The target is a GFA family protein from Marivivens.

Target sequence: MIEGQCLCGEVKFRFDGTPEYIAECNCGACRRYATLWAYGDHDTIEIEHGEMVVYFRNDKMLGFYSCAKCGCTTHWDGAEPGYRGRRAVNMRLAEPEDIKDIRIRHFDGRDTWTYLD

Starting minibinder sequence: QPMDMKNTDFDNFSPDDQQMMLFIIAHFAKYVKEGVKPEKSKDDHMRVMARLIKKVLEASPEVLEKAKKQ

Folding the sequences together gives this model.
Amino acid sequence: MIEGQCLCGEVKFRFDGTPEYIAECNCGACRRYATLWAYGDHDTIEIEHGEMVVYFRNDKMLGFYSCAKCGCTTHWDGAEPGYRGRRAVNMRLAEPEDIKDIRIRHFDGRDTWTYLD
Amino acid sequence: QPMDMKNTDFDNFSPDDQQMMLFIIAHFAKYVKEGVKPEKSKDDHMRVMARLIKKVLEASPEVLEKAKKQ
């Protein structure tokens, strides 16, 4: 189990188990939010939160969620049936000691849609 | 999880990835019918998804009709 929270503590997540890797995506959204994604679903990821701000991408397939109080980007959730049940949490919000041994993979979401490693 | 596009053969995708790809293709087909040109979008995600869909459909043309039935 890996836990994380936003700066003010209003958003808290639990990731069941340890992910095989966490992903750093270079696409226009992910590089601006500066996120490290652990992918899962609503069974793997539990999130408790207060008020959120959401940004939907142009294709409307998913929403990027940030804490309304402190602005930390905490997770994304699927917004359309094609992403049904899919979500990810931003592991930058976990304690460094809890993620230090997890492989970081670099995803080229900007161009090739492939993992570079 | 985003699919890794090292291999664009639809039949080799997991069942969950197949379902996700079908919904993405249907979504973009609707955009094209509305006159959107995703491959020329200012949004890098739209351009990347357009290229992905093109590669999948070139390898498996029958997937387009399957996506329309979603």
């Amino acid at each position: 189990m890996i836990e994380g929270q936003c700066l003010c503590g209003e958003v808290k997540f639990r990731f069941d188990g340890t992910p095989e890797y966490i992903a750093e995506c270079n696409c226009g959204a992910c590089r601006r939010y500066a996120t490290l994604w652990a992918y899962g679903d609503h069974d793997t990821i539990e999130i408790e939160h207060g008020e959120m701000v959401v940004y939907f991408r142009n294709d409307k397939m998913l929403g990027f969620y940030s804490c309304a109080k402190c602005g930390c980007t905490t997770h994304w959730d699927g917004a359309e049936p094609g992403y049904r049940g899919r979500r990810a949490v931003n592991m930058r919000l976990a304690e460094p000691e809890d993620i230090k041994d997890i492989r970081i993979r670099h995803f080229d979401g900007r161009d090739t849609w492939t993992y570079l490693d | 999880q985003p699919m890794d596009m090292k291999n664009t053969d639809f039949d080799n995708f997991s069942p969950d990835d197949q379902q996700m790809m079908l919904f993405i293709i249907a979504h973009f087909a609707k955009y094209v019918k509305e006159g959107v040109k995703p491959e020329k979008s200012k949004d890098d995600h739209m351009r990347v998804m357009a290229r992905l869909i093109k590669k999948v459909l070139e390898a498996s043309p029958e997937v387009l009709e399957k996506a329309k039935k979603q």

All structures and binding effects here are computed predictions, not experimental measurements.

## Design 1: M20L and F28V

Together, the binder edits M20L and F28V, both in helix 1, are predicted to weaken binding, so the start remains the running best. Leucine rests against target Y83 and R86 as methionine does, but valine loses the ring's contact with target D59. Binder F23 also leaves target P81. The shorter reach at 28 may be the cost, though the edits are not tested separately.

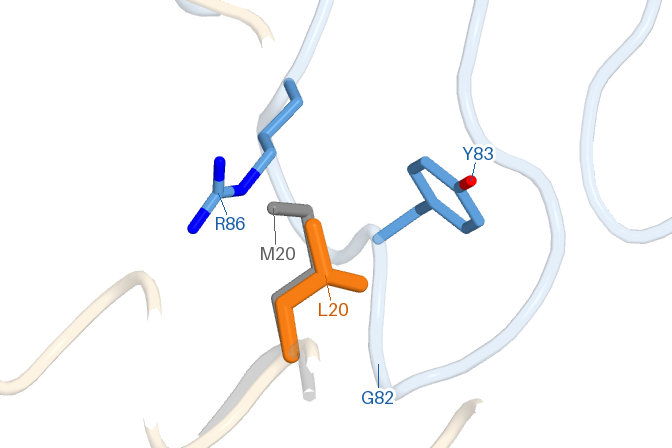
M20L near target G82, Y83 and R86, with the old side chain gray, the new one orange and target residues blue. These views use one predicted model apiece and draw its polar contacts as dashes; the text goes by what most predictions agree on, which may be fewer bonds.

## Design 2: M3P, M5A and Y31F

Combining M3P and M5A in the binder's N-terminal loop with Y31F in helix 1 is predicted to improve binding, and all three carry forward. Both loop positions keep their backbone hydrogen bonds to target W113. F31 still lies against target D59 but, lacking a hydroxyl, no longer bonds to the backbone of N58 and D59. Binder Q1 gains a hydrogen bond to target Y39 and packing against F107 and W113, while a few contacts elsewhere lapse. Proline may stiffen the loop in a shape that seats Q1.

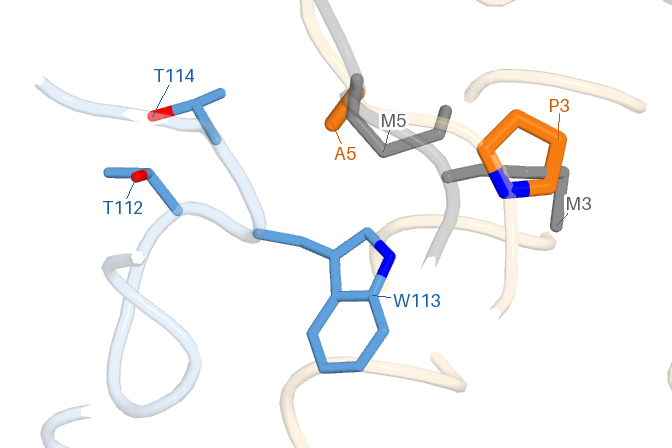
M5A and M3P beside target T112, W113 and T114.

## Design 3: P3L and K6S

With P3L and K6S, the design is inferior by the score to design 2. Leucine keeps the backbone bond to target W113, but serine only grazes target T114 and loses lysine's bond to the Y115 backbone. Binder Q1 gives up its newly gained contacts, which suggests that the loop shifts without proline.

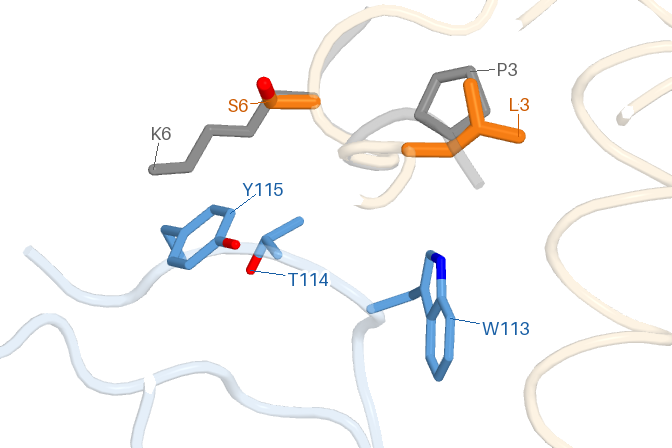
P3L and K6S along target W113, T114 and Y115.

## Design 4: A5I, F23M and M49V

A5I, F23M and M49V are together predicted to diminish binding sharply. In the running best, binder A5 and M49 both touch target W113, M49 also meets M61, and binder F23 covers target P81 and G82. The variant cannot be placed reliably on the target, so its contacts are unknown. Branched side chains may fit poorly around W113, but no single edit can be blamed.

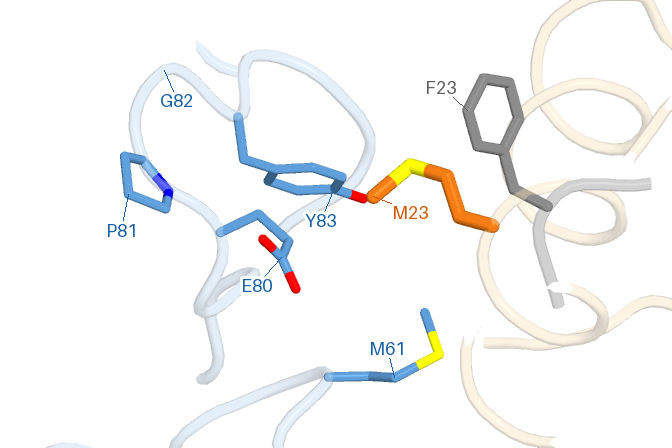
F23M with target M61, E80, P81, G82 and Y83.

## Design 5: D43Q

D43Q, in the loop before helix 2, is predicted to impair binding severely. The aspartate hydrogen-bonds to the backbone of target N58, despite sitting near the negative D59. Glutamine would remove that repulsion, yet no dependable binding arrangement emerges. The aspartate may be needed to hold N58 or to cap the start of the helix.

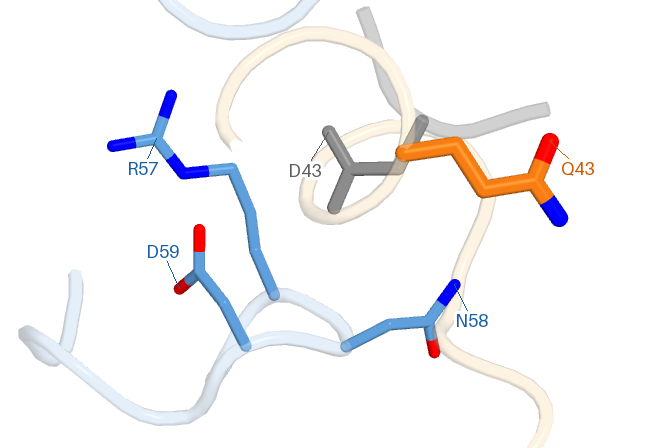
D43Q, laid onto the earlier design's pose, near target R57, N58 and D59.

## Design 6: M20S

The edit M20S is predicted to weaken binding. Serine forms hydrogen bonds to target R86 and the G82 backbone, but gives up methionine's packing against Y83 and R86. Binder Q1 also loses contacts. The new polar bonds apparently do not repay the loss of a long nonpolar side chain over this patch.

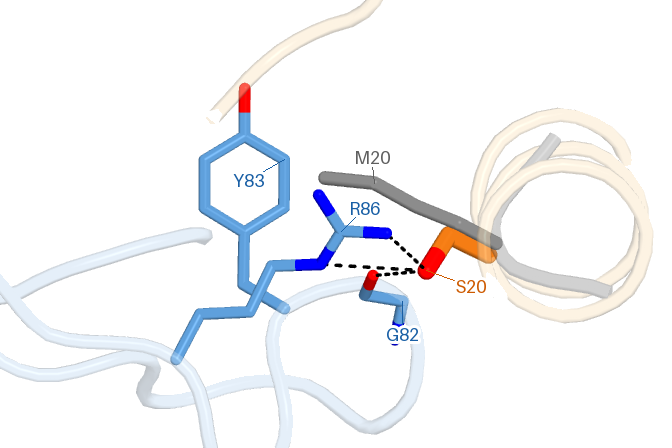
M20S facing target G82, Y83 and R86.

## Design 7: F31S

By the score, F31S is inferior to the running best. A hydrogen bond to target D59 replaces the ring's packing there, and binder F28 and H45 lose their own contacts with D59. Binder D43 and D44 gain salt bridges to target R57, evidently without compensating. The ring may help organize its neighbours around D59.

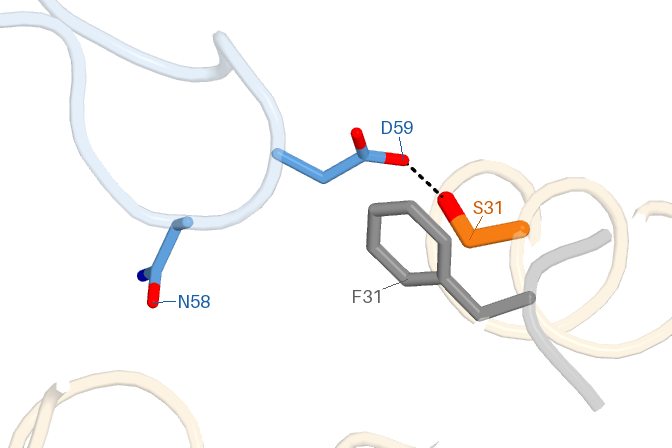
F31S next to target N58 and D59.

## Design 8: Q1R

Q1R, at the binder's N-terminus, is predicted to diminish binding greatly. Glutamine hydrogen-bonds to target Y39 and Y115 while nestling against Y39, F107 and W113. Arginine keeps only the packing with Y39, and binder P2 and K6 lose hydrogen bonds too. This aromatic cluster seems to suit a neutral amide better than a longer, charged group.

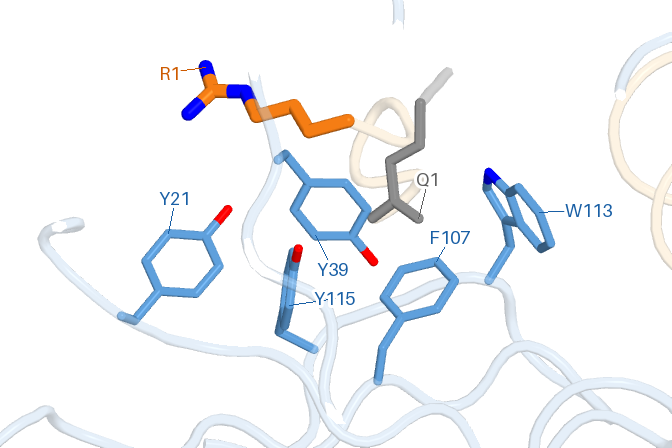
Q1R among target Y21, Y39, F107, W113 and Y115.

## Design 9: F28Y

F28Y is predicted to boost binding, and this design replaces design 2 as the running best. The ring stays against target D59 and adds a hydrogen bond to it, although contact with M61 goes. Binder H45 gains a bond to target R57, and binder L52 reaches target W113. Tyrosine probably helps by offering the carboxylate a donor while preserving aromatic packing.

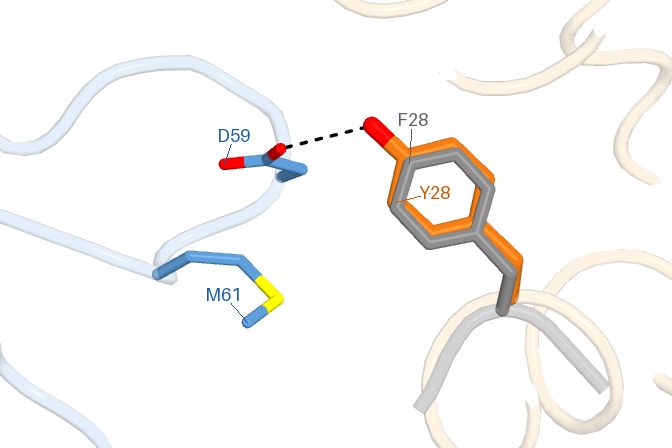
F28Y beside target D59 and M61.

## Design 10: F23D

The helix 1 edit F23D is predicted to strengthen binding and is kept. Aspartate sits against target P81 and G82 just as phenylalanine does, so the contacts do not explain the gain. A large hydrophobic ring appears unnecessary here.

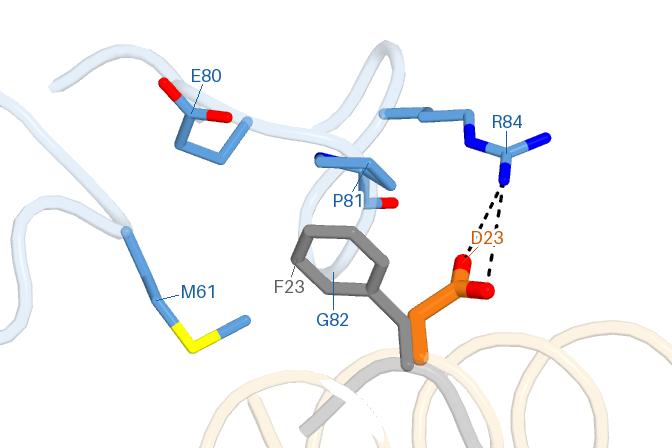
F23D with target M61, E80, P81, G82 and R84.

## Design 11: M46F

M46F, in helix 2, leaves the design inferior by the score to design 10. Both side chains lean on target N58 and D59, and no contact change accounts for the result. Flexible methionine may simply fit this polar loop more easily than a rigid ring.

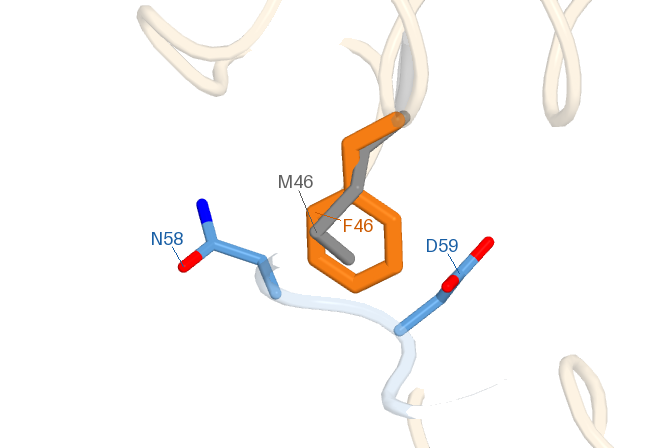
M46F against target N58 and D59.

## Design 12: N12S and A59K

The pair N12S and A59K is superior by the score and joins the running best. Neither binder position, 12 in a loop or 59 in helix 2, has lasting contact with the target before or after. Elsewhere, binder M20 gains packing against target G82, and binder D23 bonds to that residue's backbone. The benefit looks indirect and cannot be assigned to either edit.

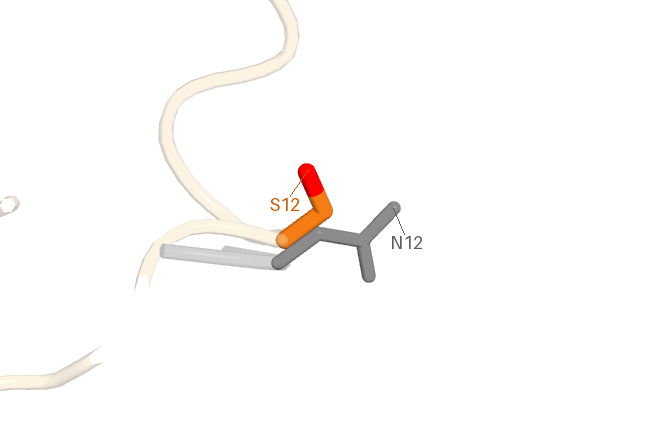
N12S, with no target residue close enough to be drawn.

## Design 13: H27F

H27F, in helix 1, is predicted to impair binding relative to design 12. Phenylalanine preserves the packing against target M61 and E80 but cannot make histidine's hydrogen bond to the D59 backbone. Binder D23 and H45 also lose hydrogen bonds. The position seems to need a polar ring as well as bulk.

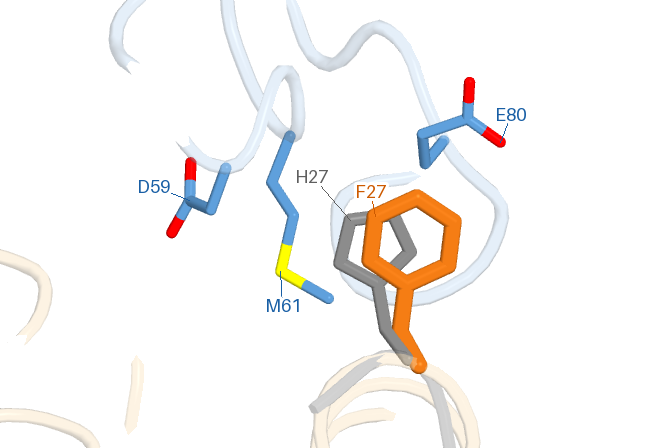
H27F near target D59, M61 and E80.

## Design 14: M49K

The helix 2 edit M49K is predicted to diminish binding. Lysine forms a salt bridge with target D59 and a hydrogen bond to Y83, but abandons methionine's contact with W113. The salt bridge from binder D17 to target R86 also disappears. Covering the tryptophan may be worth more than a new charge pair, which must shed water to form.

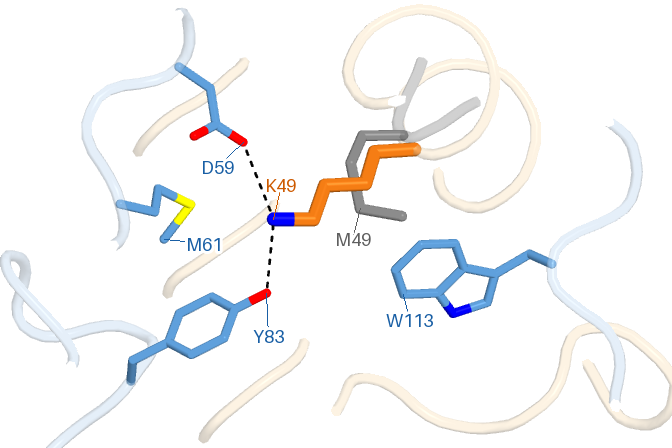
M49K among target D59, M61, Y83 and W113.

## Design 15: P2S

With P2S, the design is far inferior by the score. Proline lies against target Y83 and W113 and makes a backbone hydrogen bond to W113. Serine still touches W113 but loses that bond, and trades packing on Y83 for a hydrogen bond. Binder Q1 lets go of target F107, W113 and Y115, suggesting that proline's rigidity positions its neighbour.

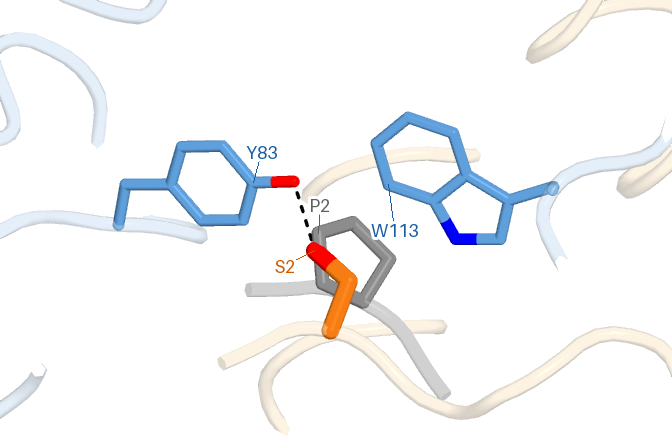
P2S beside target Y83 and W113.

## Design 16: P3M

P3M restores the starting residue and is predicted to weaken binding. The backbone bond to target W113 survives, but binder Q1 turns to target Y21 and loses the contacts with Y39, F107 and W113 gained in design 2. This reversal isolates a contribution from P3. As with leucine in design 3, the likely cause is a change in loop shape.

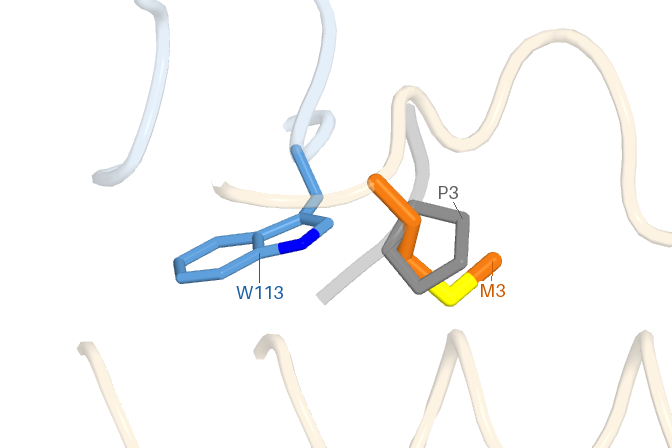
P3M next to target W113.

## Design 17: M20R

M20R is predicted to impair binding heavily. Methionine's packing against target G82, Y83 and R86 gives way to a positive charge close to R86. That target arginine loses its salt bridge with binder D17 and pairs with binder D16 instead. Repulsion on top of lost packing may explain why arginine fares so poorly.

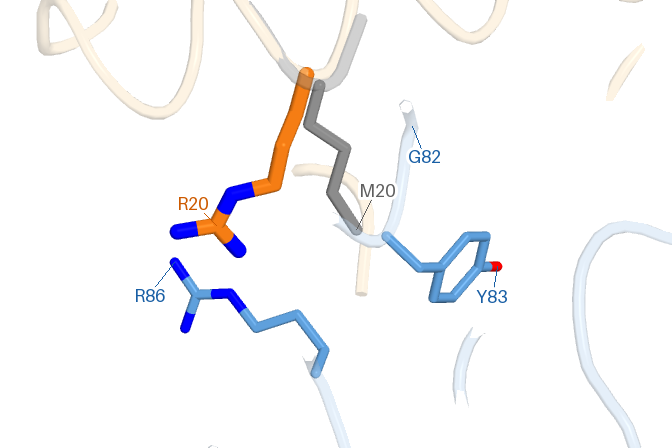
M20R near target G82, Y83 and R86.

## Design 18: Y28H

Y28H is inferior by the score to the running best. Histidine loses both the hydrogen bond and the packing with target D59, and merely brushes M61. Binder D43 and H45 lose bonds to target N58 and R57, respectively. Like valine in design 1, the smaller side chain seems unable to reach D59.

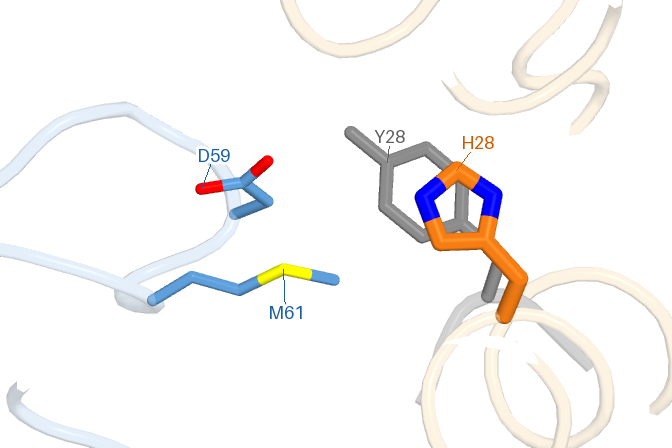
Y28H with target D59 and M61.

## Design 19: D16F, D23K and I24V

Together, the helix 1 edits D16F, D23K and I24V are predicted to weaken binding greatly. F16 packs against target Y83 and R86 in place of a backbone bond to R86. K23 moves from target P81 and G82 to E80, and V24 keeps target M61 but loses Y83. Binder D17 also loses its salt bridge to target R86. These scattered losses could all contribute, and the edits' shares are unknown.

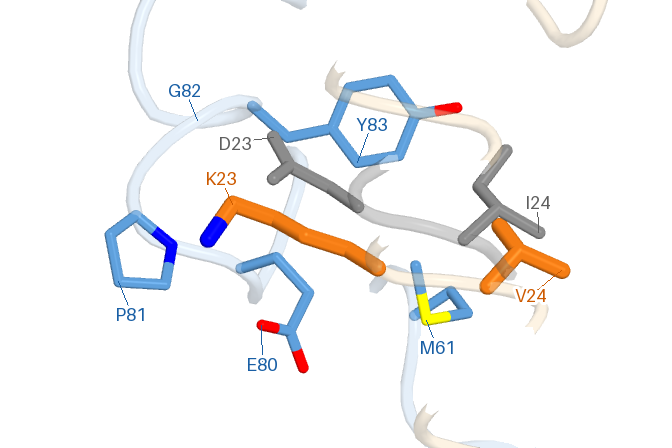
D23K and I24V near target M61, E80, P81, G82 and Y83.

## The final design

Design 12 is the overall best and is far superior by the score to the start, with a confidently predicted interface. It carries M3P, M5A, N12S, F23D, F28Y, Y31F and A59K.

Final sequence: QPPDAKNTDFDSFSPDDQQMMLDIIAHYAKFVKEGVKPEKSKDDHMRVMARLIKKVLEKSPEVLEKAKKQ

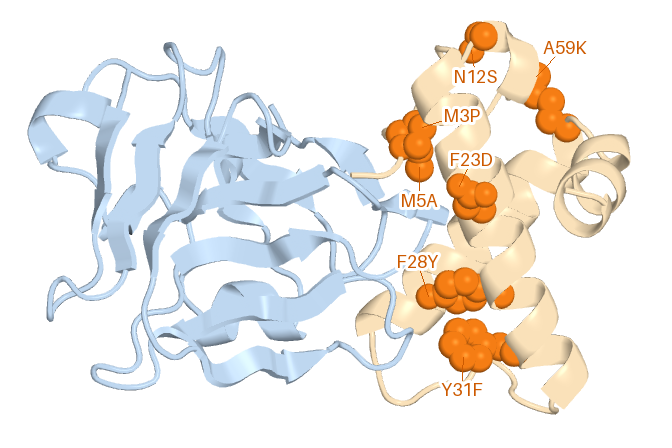
The whole final complex, with the target pale blue, the binder pale orange and side chains that differ from the start as orange spheres.

## What the target wants

Around target W113 and its aromatic neighbours, the predictions favor a neutral amide at binder position 1, prolines at 2 and 3, and backbone hydrogen bonds along the loop. Binder A5, V48, M49 and L52 supply nonpolar cover for the tryptophan.

At the target's R57 to D59 loop, they favor packing combined with well-placed hydrogen bonds: histidine at binder position 27, tyrosine at 28, an aromatic ring at 31, aspartate at 43 and methionine at 46. Along target P81 to R86, they favor methionine at binder position 20 and aspartate at 23, with binder D17 paired to target R86.

The predictions disfavor positive charge at binder positions 1, 20 and 49, replacing either N-terminal proline, and shrinking the ring at 28. They also disfavor trading packing for a serine hydrogen bond at 2, 20 or 31.